# Mutating a minibinder against an SCP2 sterol-binding domain

The target was an SCP2 sterol-binding domain-containing protein from Actinomycetota.

Target sequence: MSKYLTQEWLDETGKMADSQPERPGASARMQYVITGGPEGDIKYYWILENGKILESKLGELPDSDFTMTLTYDDSVKVQKGELDANAAFMQGRMKVTGNMGKLMTLMPLTNSPEYKALQEEIREITEY

Starting binder sequence: GEFSEPELEEIIRFFRDLFRGYARQVRDAHRAGKISRREARRLLRDARAREKEYEATIREENAQ

Co-folded model of the target and the binder:
Amino acid sequence: MSKYLTQEWLDETGKMADSQPERPGASARMQYVITGGPEGDIKYYWILENGKILESKLGELPDSDFTMTLTYDDSVKVQKGELDANAAFMQGRMKVTGNMGKLMTLMPLTNSPEYKALQEEIREITEY
Amino acid sequence: GEFSEPELEEIIRFFRDLFRGYARQVRDAHRAGKISRREARRLLRDARAREKEYEATIREENAQ
Repeated sequence: MSKYLTQEWLDETGKMADSQPERPGASARMQYVITGGPEGDIKYYWILENGKILESKLGELPDSDFTMTLTYDDSVKVQKGELDANAAFMQGRMKVTGNMGKLMTLMPLTNSPEYKALQEEIREITEY
Repeated sequence: GEFSEPELEEIIRFFRDLFRGYARQVRDAHRAGKISRREARRLLRDARAREKEYEATIREENAQ
């Protein structure tokens, strides 16, 4: 069990993602901003290369392709499976700035059965 | 731009499919009594406007 939005959580979930299939061209430098949490705003990022997570760290990525911003409460609902991520996106609860075309090229990956299964596994090891 | 015409059309087609899936979820929630007809219409109107805004943004970015 790892606490949500800690480096330990990012390290563990990154290792769990090692089993994801390779997806040529599914590459992006992804910044996340989680606002209004119990300890303030938290930034973290993923570097994705051909469907694999190369790096996941707390902090700001200076040359990110796009930034995804959501409130802490909404992020917890998404993490718990109580708010569908695509619904959050369509409702404007997950805001995206930057290279929108790059984000859209990753949608087949984030909607794949393999990715959904990974999200369920991450949910099981996450504490709040 | 960054994407060829076929790549751009594929990206936009996939995004439109995500909107249609969301619209189905909203209609199902209304049918199940979880949200009112008024709320369902609001959710669909807002999502369609956002979908069109994102499509325009992607096309504009790709024209640069």

Nothing was measured at the bench, so every structure and every change in binding below is a model's prediction.

## The surface around target Met90 and Met100

The first variant carried Tyr22Arg, in helix 1 of the binder. Tyr22 had rested against target Ala87, Met90 and Gln91 and hydrogen-bonded to Gln91. As a result of the mutation, predicted affinity toward the target fell, and the starting design remained the running best. Arg22 found no stable partner, and the binder shifted, losing contacts as far away as its N-terminal loop. A flexible, charged side chain was probably a poor substitute for a flat ring that could cover a methionine and offer a hydroxyl.

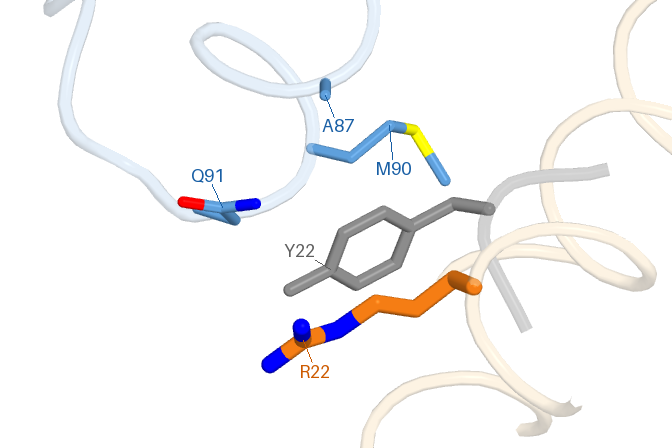
Tyr22Arg, with the old side chain in gray, the new one in orange, and target Ala87, Met90 and Gln91 in blue. Throughout, dashed lines are the polar contacts of just the one model drawn; a bond that most other predictions lack is treated as absent in the text.

Next came Phe19Tyr + Glu61Gln. Phe19, in helix 1, had touched target Met90, while Glu61, in helix 2, had hydrogen-bonded to the backbone of target Met100. With this pair, the binder was expected to bind more tightly, and it became the running best. Tyr19 kept the Met90 contact, and Gln61 bonded to the backbone of both Gly98 and Met100 on the target. An amide can donate as well as accept hydrogen bonds, which may suit exposed backbone, although neither mutation was tested alone.

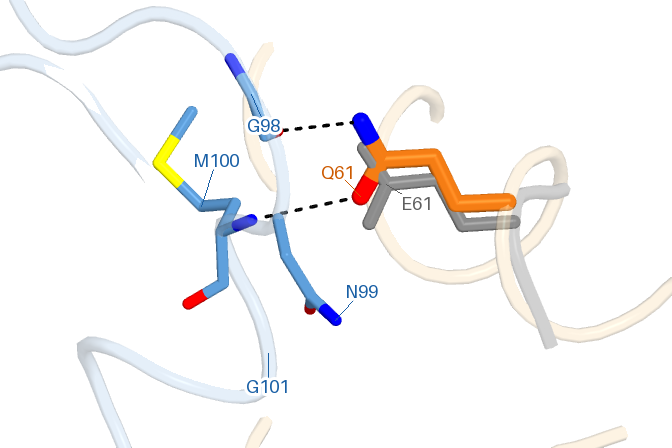
Glu61Gln beside target Gly98, Asn99, Met100 and Gly101.

Leu18Phe + Tyr54Leu changed one residue in each helix. Leu18 had lain against target Asn86 and Met107, and Tyr54 against target Phe89 and Met100. Here the mutations lowered predicted binding and were dropped. Phe18 added target Phe89 and Met90, and Leu54 kept the tyrosine's partners, but binder Phe3 came off target Gly101 and Thr105, and binder Phe15 off Met90. Moving bulk from one helix to the other may have altered how the binder sat.

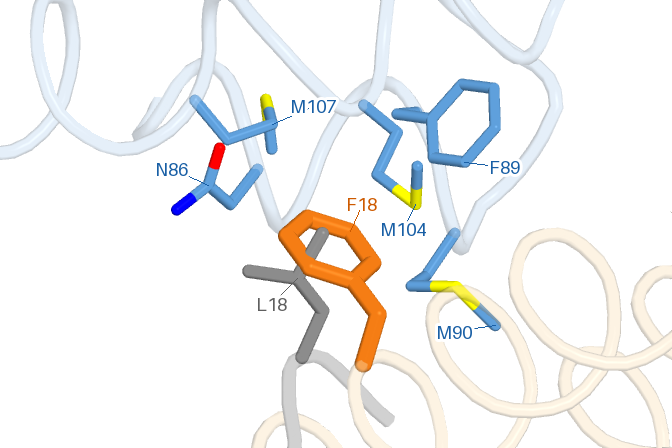
Leu18Phe among target Asn86, Phe89, Met90, Met104 and Met107.

Phe14Tyr added a hydroxyl to a helix 1 ring that had contacted target Met107. If it was introduced, the model predicted, binding would stay about the same, so Phe14 was retained. Tyr14 also reached target Pro108 and hydrogen-bonded to Asn111 and the Met107 backbone. Those bonds may only have repaid the cost of taking polar groups out of water.

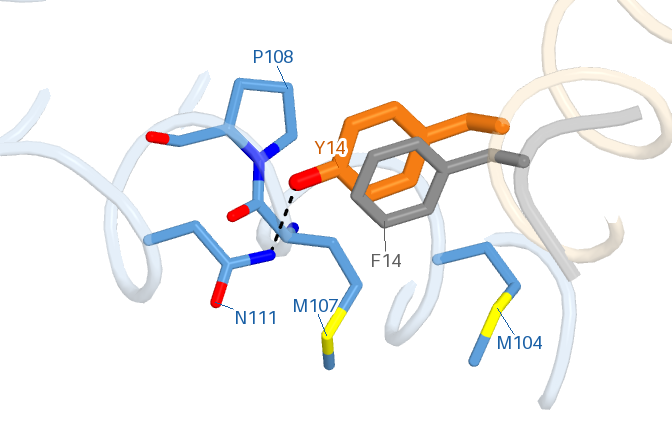
Phe14Tyr with target Met104, Met107, Pro108 and Asn111.

## The edges near target Asp84 and Asn99

In Glu2Leu + Leu18Glu, the binder's N-terminal loop gave up a glutamate that had hydrogen-bonded to target Asn99, and helix 1 gave up the leucine on target Asn86 and Met107. As a result, predicted affinity was neither gained nor lost, and the running best stood. Leu2 touched target Gly101, while Glu18 met target Asn86 and Met90, close to the like charge of Asp84. Binder Tyr19 and Tyr22 lost their hold on Met90, but binder Glu51 reached it, and Tyr54 bonded to the backbone of target Phe89. The gains and losses may have cancelled.

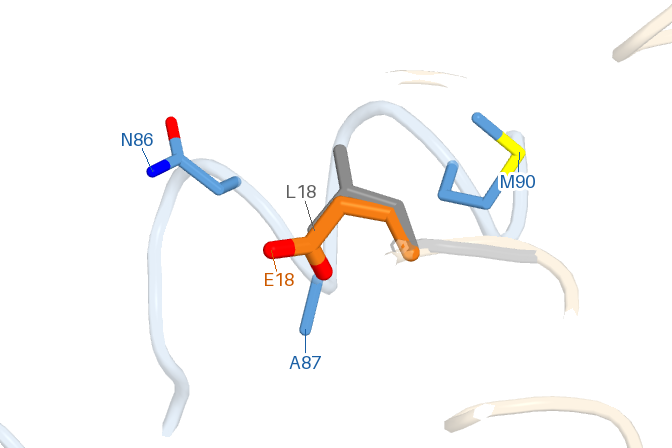
Leu18Glu near target Asn86, Ala87 and Met90, with the old binder laid onto the new pose.

Gln25His + Ala47Tyr altered two marginal contacts. Gln25, in helix 1, had grazed target Asp84 and Ala87, and Ala47, in helix 2, had only just reached target Met90. With these mutations, the binder was expected to bind far less tightly, and they were set aside. The model could not place the binder reliably, so there were no new contacts to interpret. A tyrosine may not have fitted in an alanine's space, but the histidine could equally have been responsible.

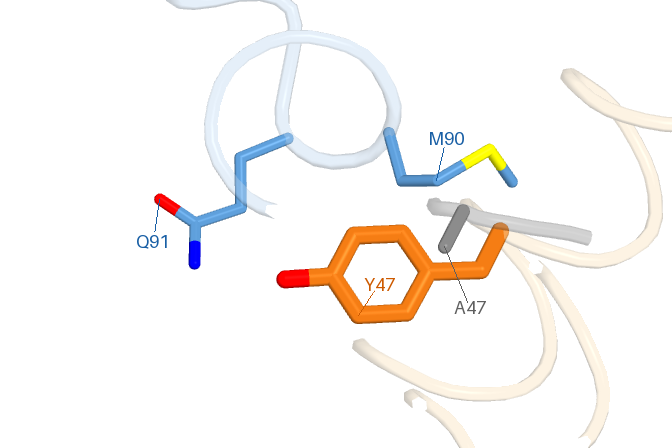
Ala47Tyr next to target Met90 and Gln91.

Glu2Gln + Gln25His paired the same histidine with an amide in place of the glutamate that bonded to target Asn99. Here the pair lowered predicted binding sharply and was not kept. Gln2 merely brushed target Asn99 and Lys102, and His25 made no lasting contact. Such small changes did not explain so large a drop. Suspicion fell on His25, which this variant shared with the previous one, but it was never isolated.

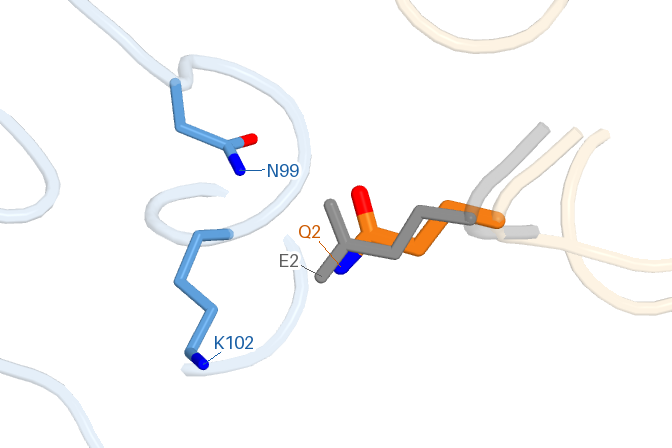
Glu2Gln with target Asn99 and Lys102.

## The methionine-rich face of the target

Tyr22Ser removed the ring that covered target Ala87, Met90 and Gln91, leaving a hydroxyl on a much shorter side chain. If it was introduced, binding was predicted to weaken greatly, so Tyr22 stayed. Ser22 hardly reached Met90, the Gln91 hydrogen bond vanished, and the binder moved, with its Phe15 and Tyr19 also leaving Met90. Together with the arginine result, this suggested that the tyrosine helped to seat the whole helix.

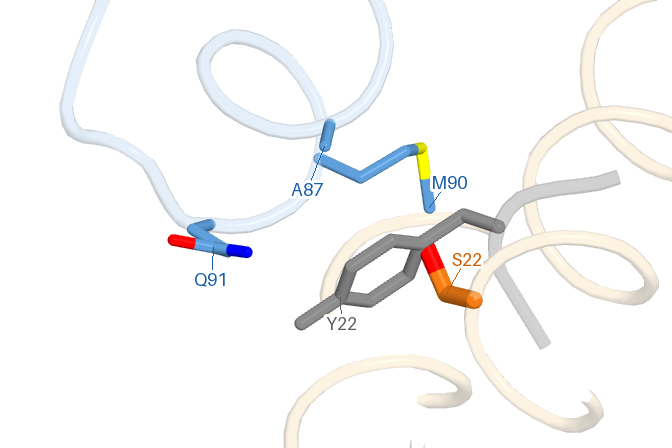
Tyr22Ser facing target Ala87, Met90 and Gln91.

Ile11Trp enlarged a helix 1 residue that had sat on target Met104. As a result, the binder lost predicted affinity, and Ile11 was retained. Trp11 touched target Met104 and Thr105, and binder Thr57 picked up target Met100. However, binder Phe15 parted from target Met90, and Leu18 from target Met107. The bulky indole may have propped the helix away from its partners farther along.

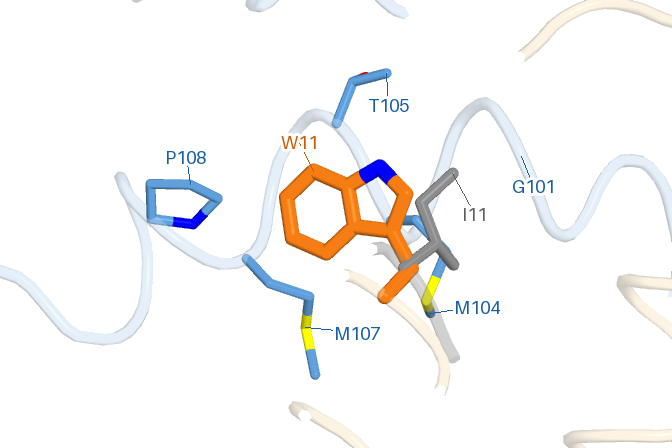
Ile11Trp among target Gly101, Met104, Thr105, Met107 and Pro108.

Tyr19Phe + Glu51Gly returned position 19, on target Met90, to its starting residue and removed a helix 2 side chain that had no consistent target contact. With both mutations, the binder was expected to bind more tightly, making this the running best. Phe19 still touched Met90 and Gly51 had no steady partner, so the contacts did not explain the gain. Shedding a hydroxyl and a charge near a nonpolar patch might have helped, but the two effects could not be separated.

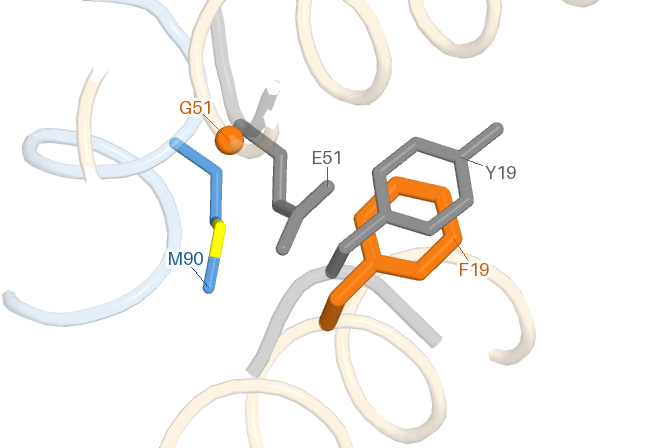
Tyr19Phe + Glu51Gly with target Met90.

Leu18Met + Gln61His replaced a leucine that now touched target Met107 and the glutamine that bonded to the backbone of target Gly98 and Met100. Here the mutations lowered computed binding by a wide margin, and neither went forward. Met18 spread over target Asn86, Phe89, Met90 and Met107, while His61 lay against target Gly101 and Lys102 without the backbone bonds. Binder Glu2, Phe3 and Ile11 also lost contacts. Either the missing bonds or the longer side chain at 18 could have unsettled the fit.

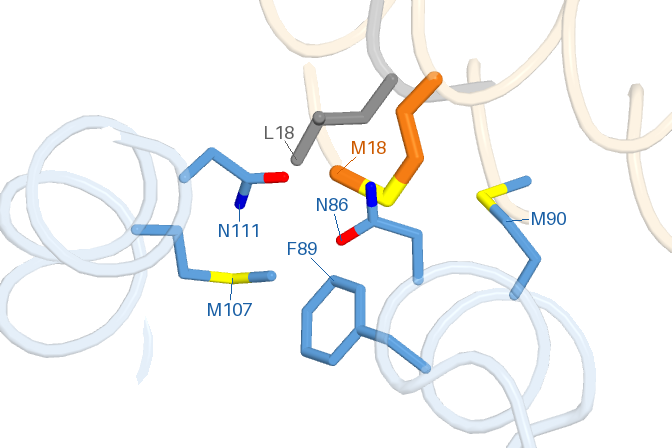
Leu18Met amid target Asn86, Phe89, Met90, Met107 and Asn111.

## From target Asn99 to Pro108

Glu2Arg reversed the charge of the loop residue that had hydrogen-bonded to target Asn99. If arginine was introduced there, the model indicated, binding would weaken, and so the running best was unchanged. Arg2 held no steady contact with the target. The lost bond may have mattered less than the positive charge placed in the neighborhood of target Lys102.

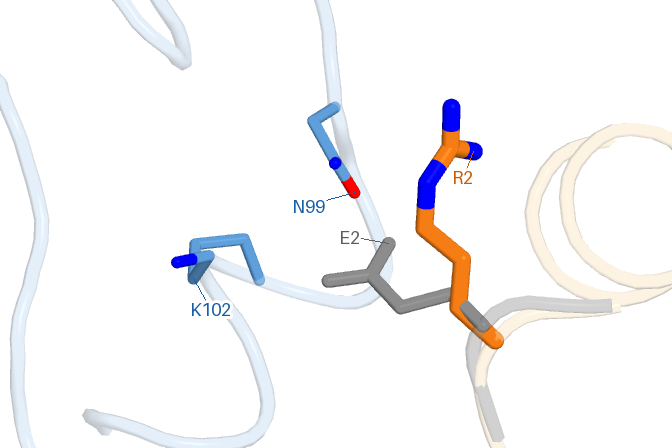
Glu2Arg near target Asn99 and Lys102.

Phe14Ile exchanged the ring lying on target Met107 and Pro108 for a smaller, branched side chain. As a result, predicted affinity rose, and this variant became the running best. Ile14 kept both partners, while binder Ile11 gained target Gly101 and binder Leu18 gained target Asn86 and Phe89. Since the new contacts appeared a turn away on either side, the smaller residue probably let helix 1 settle closer, which tyrosine would not have allowed.

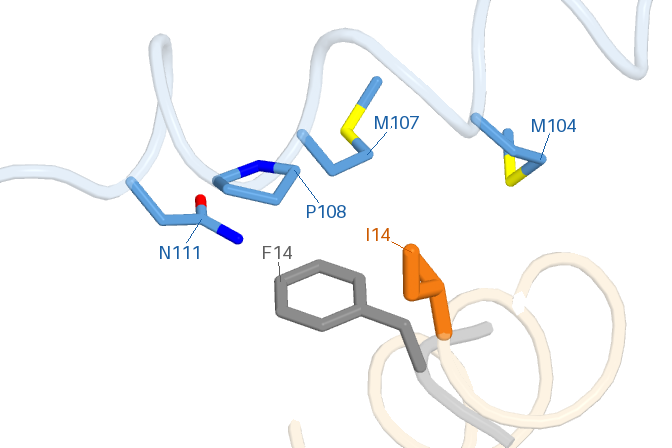
Phe14Ile against target Met104, Met107, Pro108 and Asn111.

## Target Asp84, Asn86 and their neighbors

Gln25Met put a nonpolar side chain where glutamine had skimmed target Asp84 and Ala87. With it, the binder was expected to bind about as tightly as before, and Gln25 was kept. Met25 leaned on Asp84, but a greasy side chain presumably had little to gain from a carboxylate at the edge of the site.

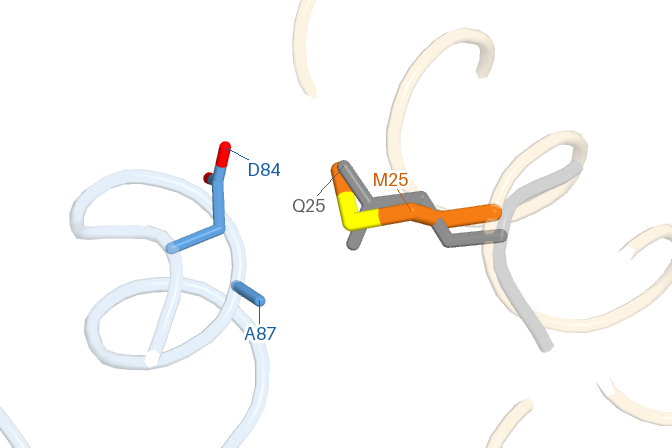
Gln25Met beside target Asp84 and Ala87.

Leu18Trp enlarged a central residue that by now touched target Asn86, Phe89, Met104 and Met107. Here the mutation lowered predicted binding steeply and was discarded. Trp18 kept all those partners, added target Met90 and hydrogen-bonded to Asn86, but Arg50 on binder helix 2 lost both its backbone bond and its packing with target Gln91. The indole may have acted as a wedge, collecting contacts for itself at the expense of the overall fit.

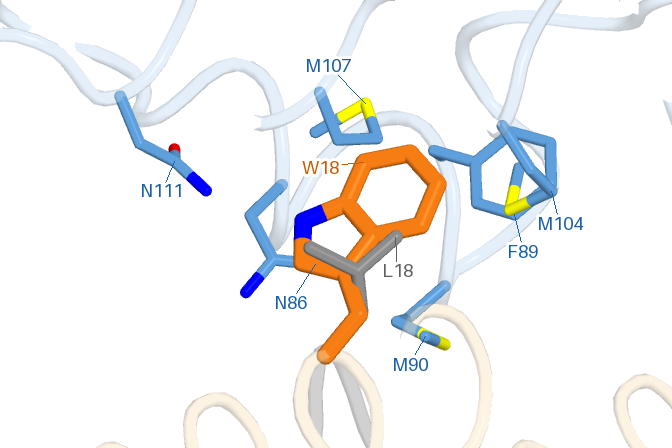
Leu18Trp among target Asn86, Phe89, Met90, Met104, Met107 and Asn111.

## Target Gly98 through Met104

Gln25Glu + Gln61Asn put a charge on the residue that grazed target Asp84 and Ala87 and shortened the amide bonded to target Gly98 and Met100. If both were introduced, binding was predicted to stay about level, and the running best kept its glutamines. Glu25 sat near the like charge of Asp84, and Asn61 scarcely reached Gly98. Both changes looked unfavorable, so the contacts did not account for the result, which suggested that the backbone bonds from position 61 were dispensable in this setting.

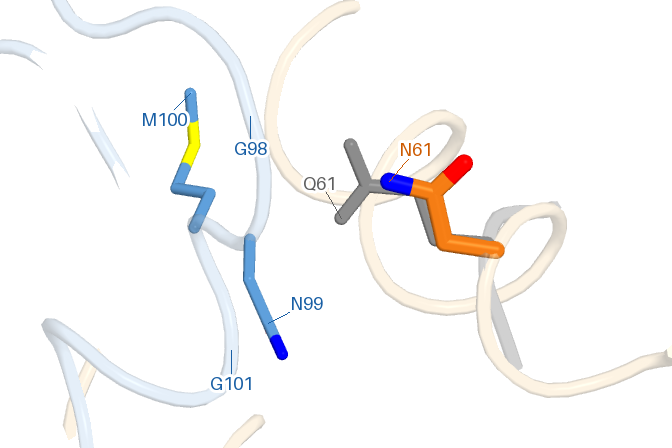
Gln61Asn alongside target Gly98, Asn99, Met100 and Gly101.

Glu2His again replaced the binder's hydrogen-bond partner for target Asn99. As a result, predicted affinity was essentially unchanged, and Glu2 stayed. Like arginine, His2 made no stable target contact, but histidine is mostly uncharged at neutral pH. This supported the idea that the Asn99 bond counted for little and that arginine's charge had been the problem.

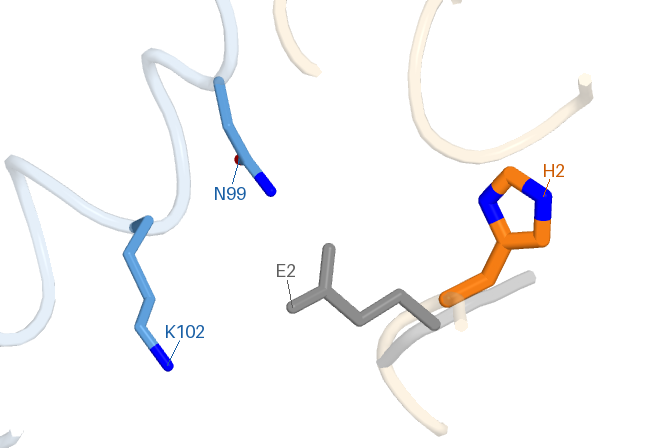
Glu2His with target Asn99 and Lys102.

Ile58Leu moved the branch point of a helix 2 side chain that rested on target Met100. With leucine there, the binder was expected to bind less tightly, so the isoleucine remained. Leu58 still touched Met100, but binder Phe3 lost target Thr105. As the two residues are the same size, shape was the likely cause, perhaps through the way position 58 supported the binder's N-terminal loop.

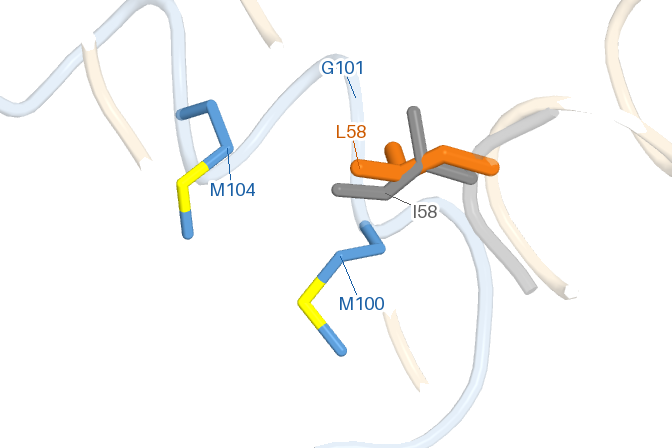
Ile58Leu near target Met100, Gly101 and Met104.

Phe15Leu trimmed a helix 1 residue that had spanned target Phe89, Met90 and Met104. Here the mutation raised predicted binding, and the variant became the running best. Leu15 touched only Met104, so its own contacts did not explain the improvement. In the resulting complex, binder Leu18 covered both Phe89 and Met90, and removing the ring may have relieved crowding in the middle of the interface.

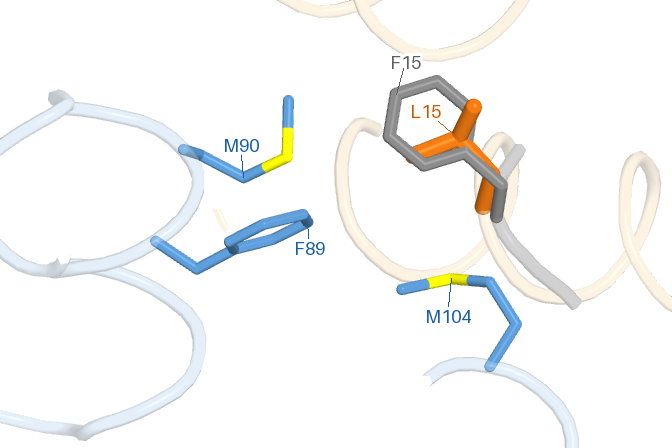
Phe15Leu with target Phe89, Met90 and Met104.

## The interface as a whole

The best design overall carried Phe14Ile + Phe15Leu + Glu51Gly + Glu61Gln, with position 19 back at phenylalanine. It was predicted to bind far better than the starting design, and its interface was modelled with confidence.

Final binder sequence: GEFSEPELEEIIRILRDLFRGYARQVRDAHRAGKISRREARRLLRDARARGKEYEATIREQNAQ

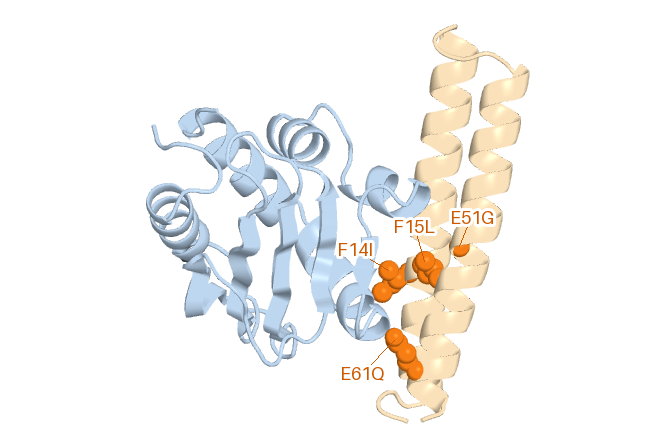
The final complex, with the target in pale blue, the binder in pale orange and the side chains that differ from the start as orange spheres.

The predictions favored a binder that met the target's Phe89, Met90, Met104 and Met107 with medium-sized aliphatic side chains: isoleucine at 11 and 14, and leucine at 15 and 18. Aromatic rings suited the positions beyond that strip, with binder Phe19 on target Met90 and, above all, Tyr22 covering target Ala87, Met90 and Gln91 while hydrogen-bonding to Gln91.

On helix 2, the favored design placed Tyr54 against target Phe89 and Met100, and isoleucine was preferred to leucine at 58. Binder Arg50 and Gln61 bonded to the target's backbone, although Arg50 was never varied and a variant with asparagine at 61 held level. The edges were more forgiving, accepting histidine at binder position 2 and methionine at 25.

The predictions argued against tryptophan at binder positions 11 or 18, against giving up the ring of Tyr22, and against arginine at 2, near target Lys102. Histidine at 25 or 61, phenylalanine or methionine at 18, and leucine at 54 or tyrosine at 47 were also suspect, though seen only in paired mutations. On this methionine-rich surface, the model favored side chains that let their neighbors fit over larger ones that touched more of the target themselves.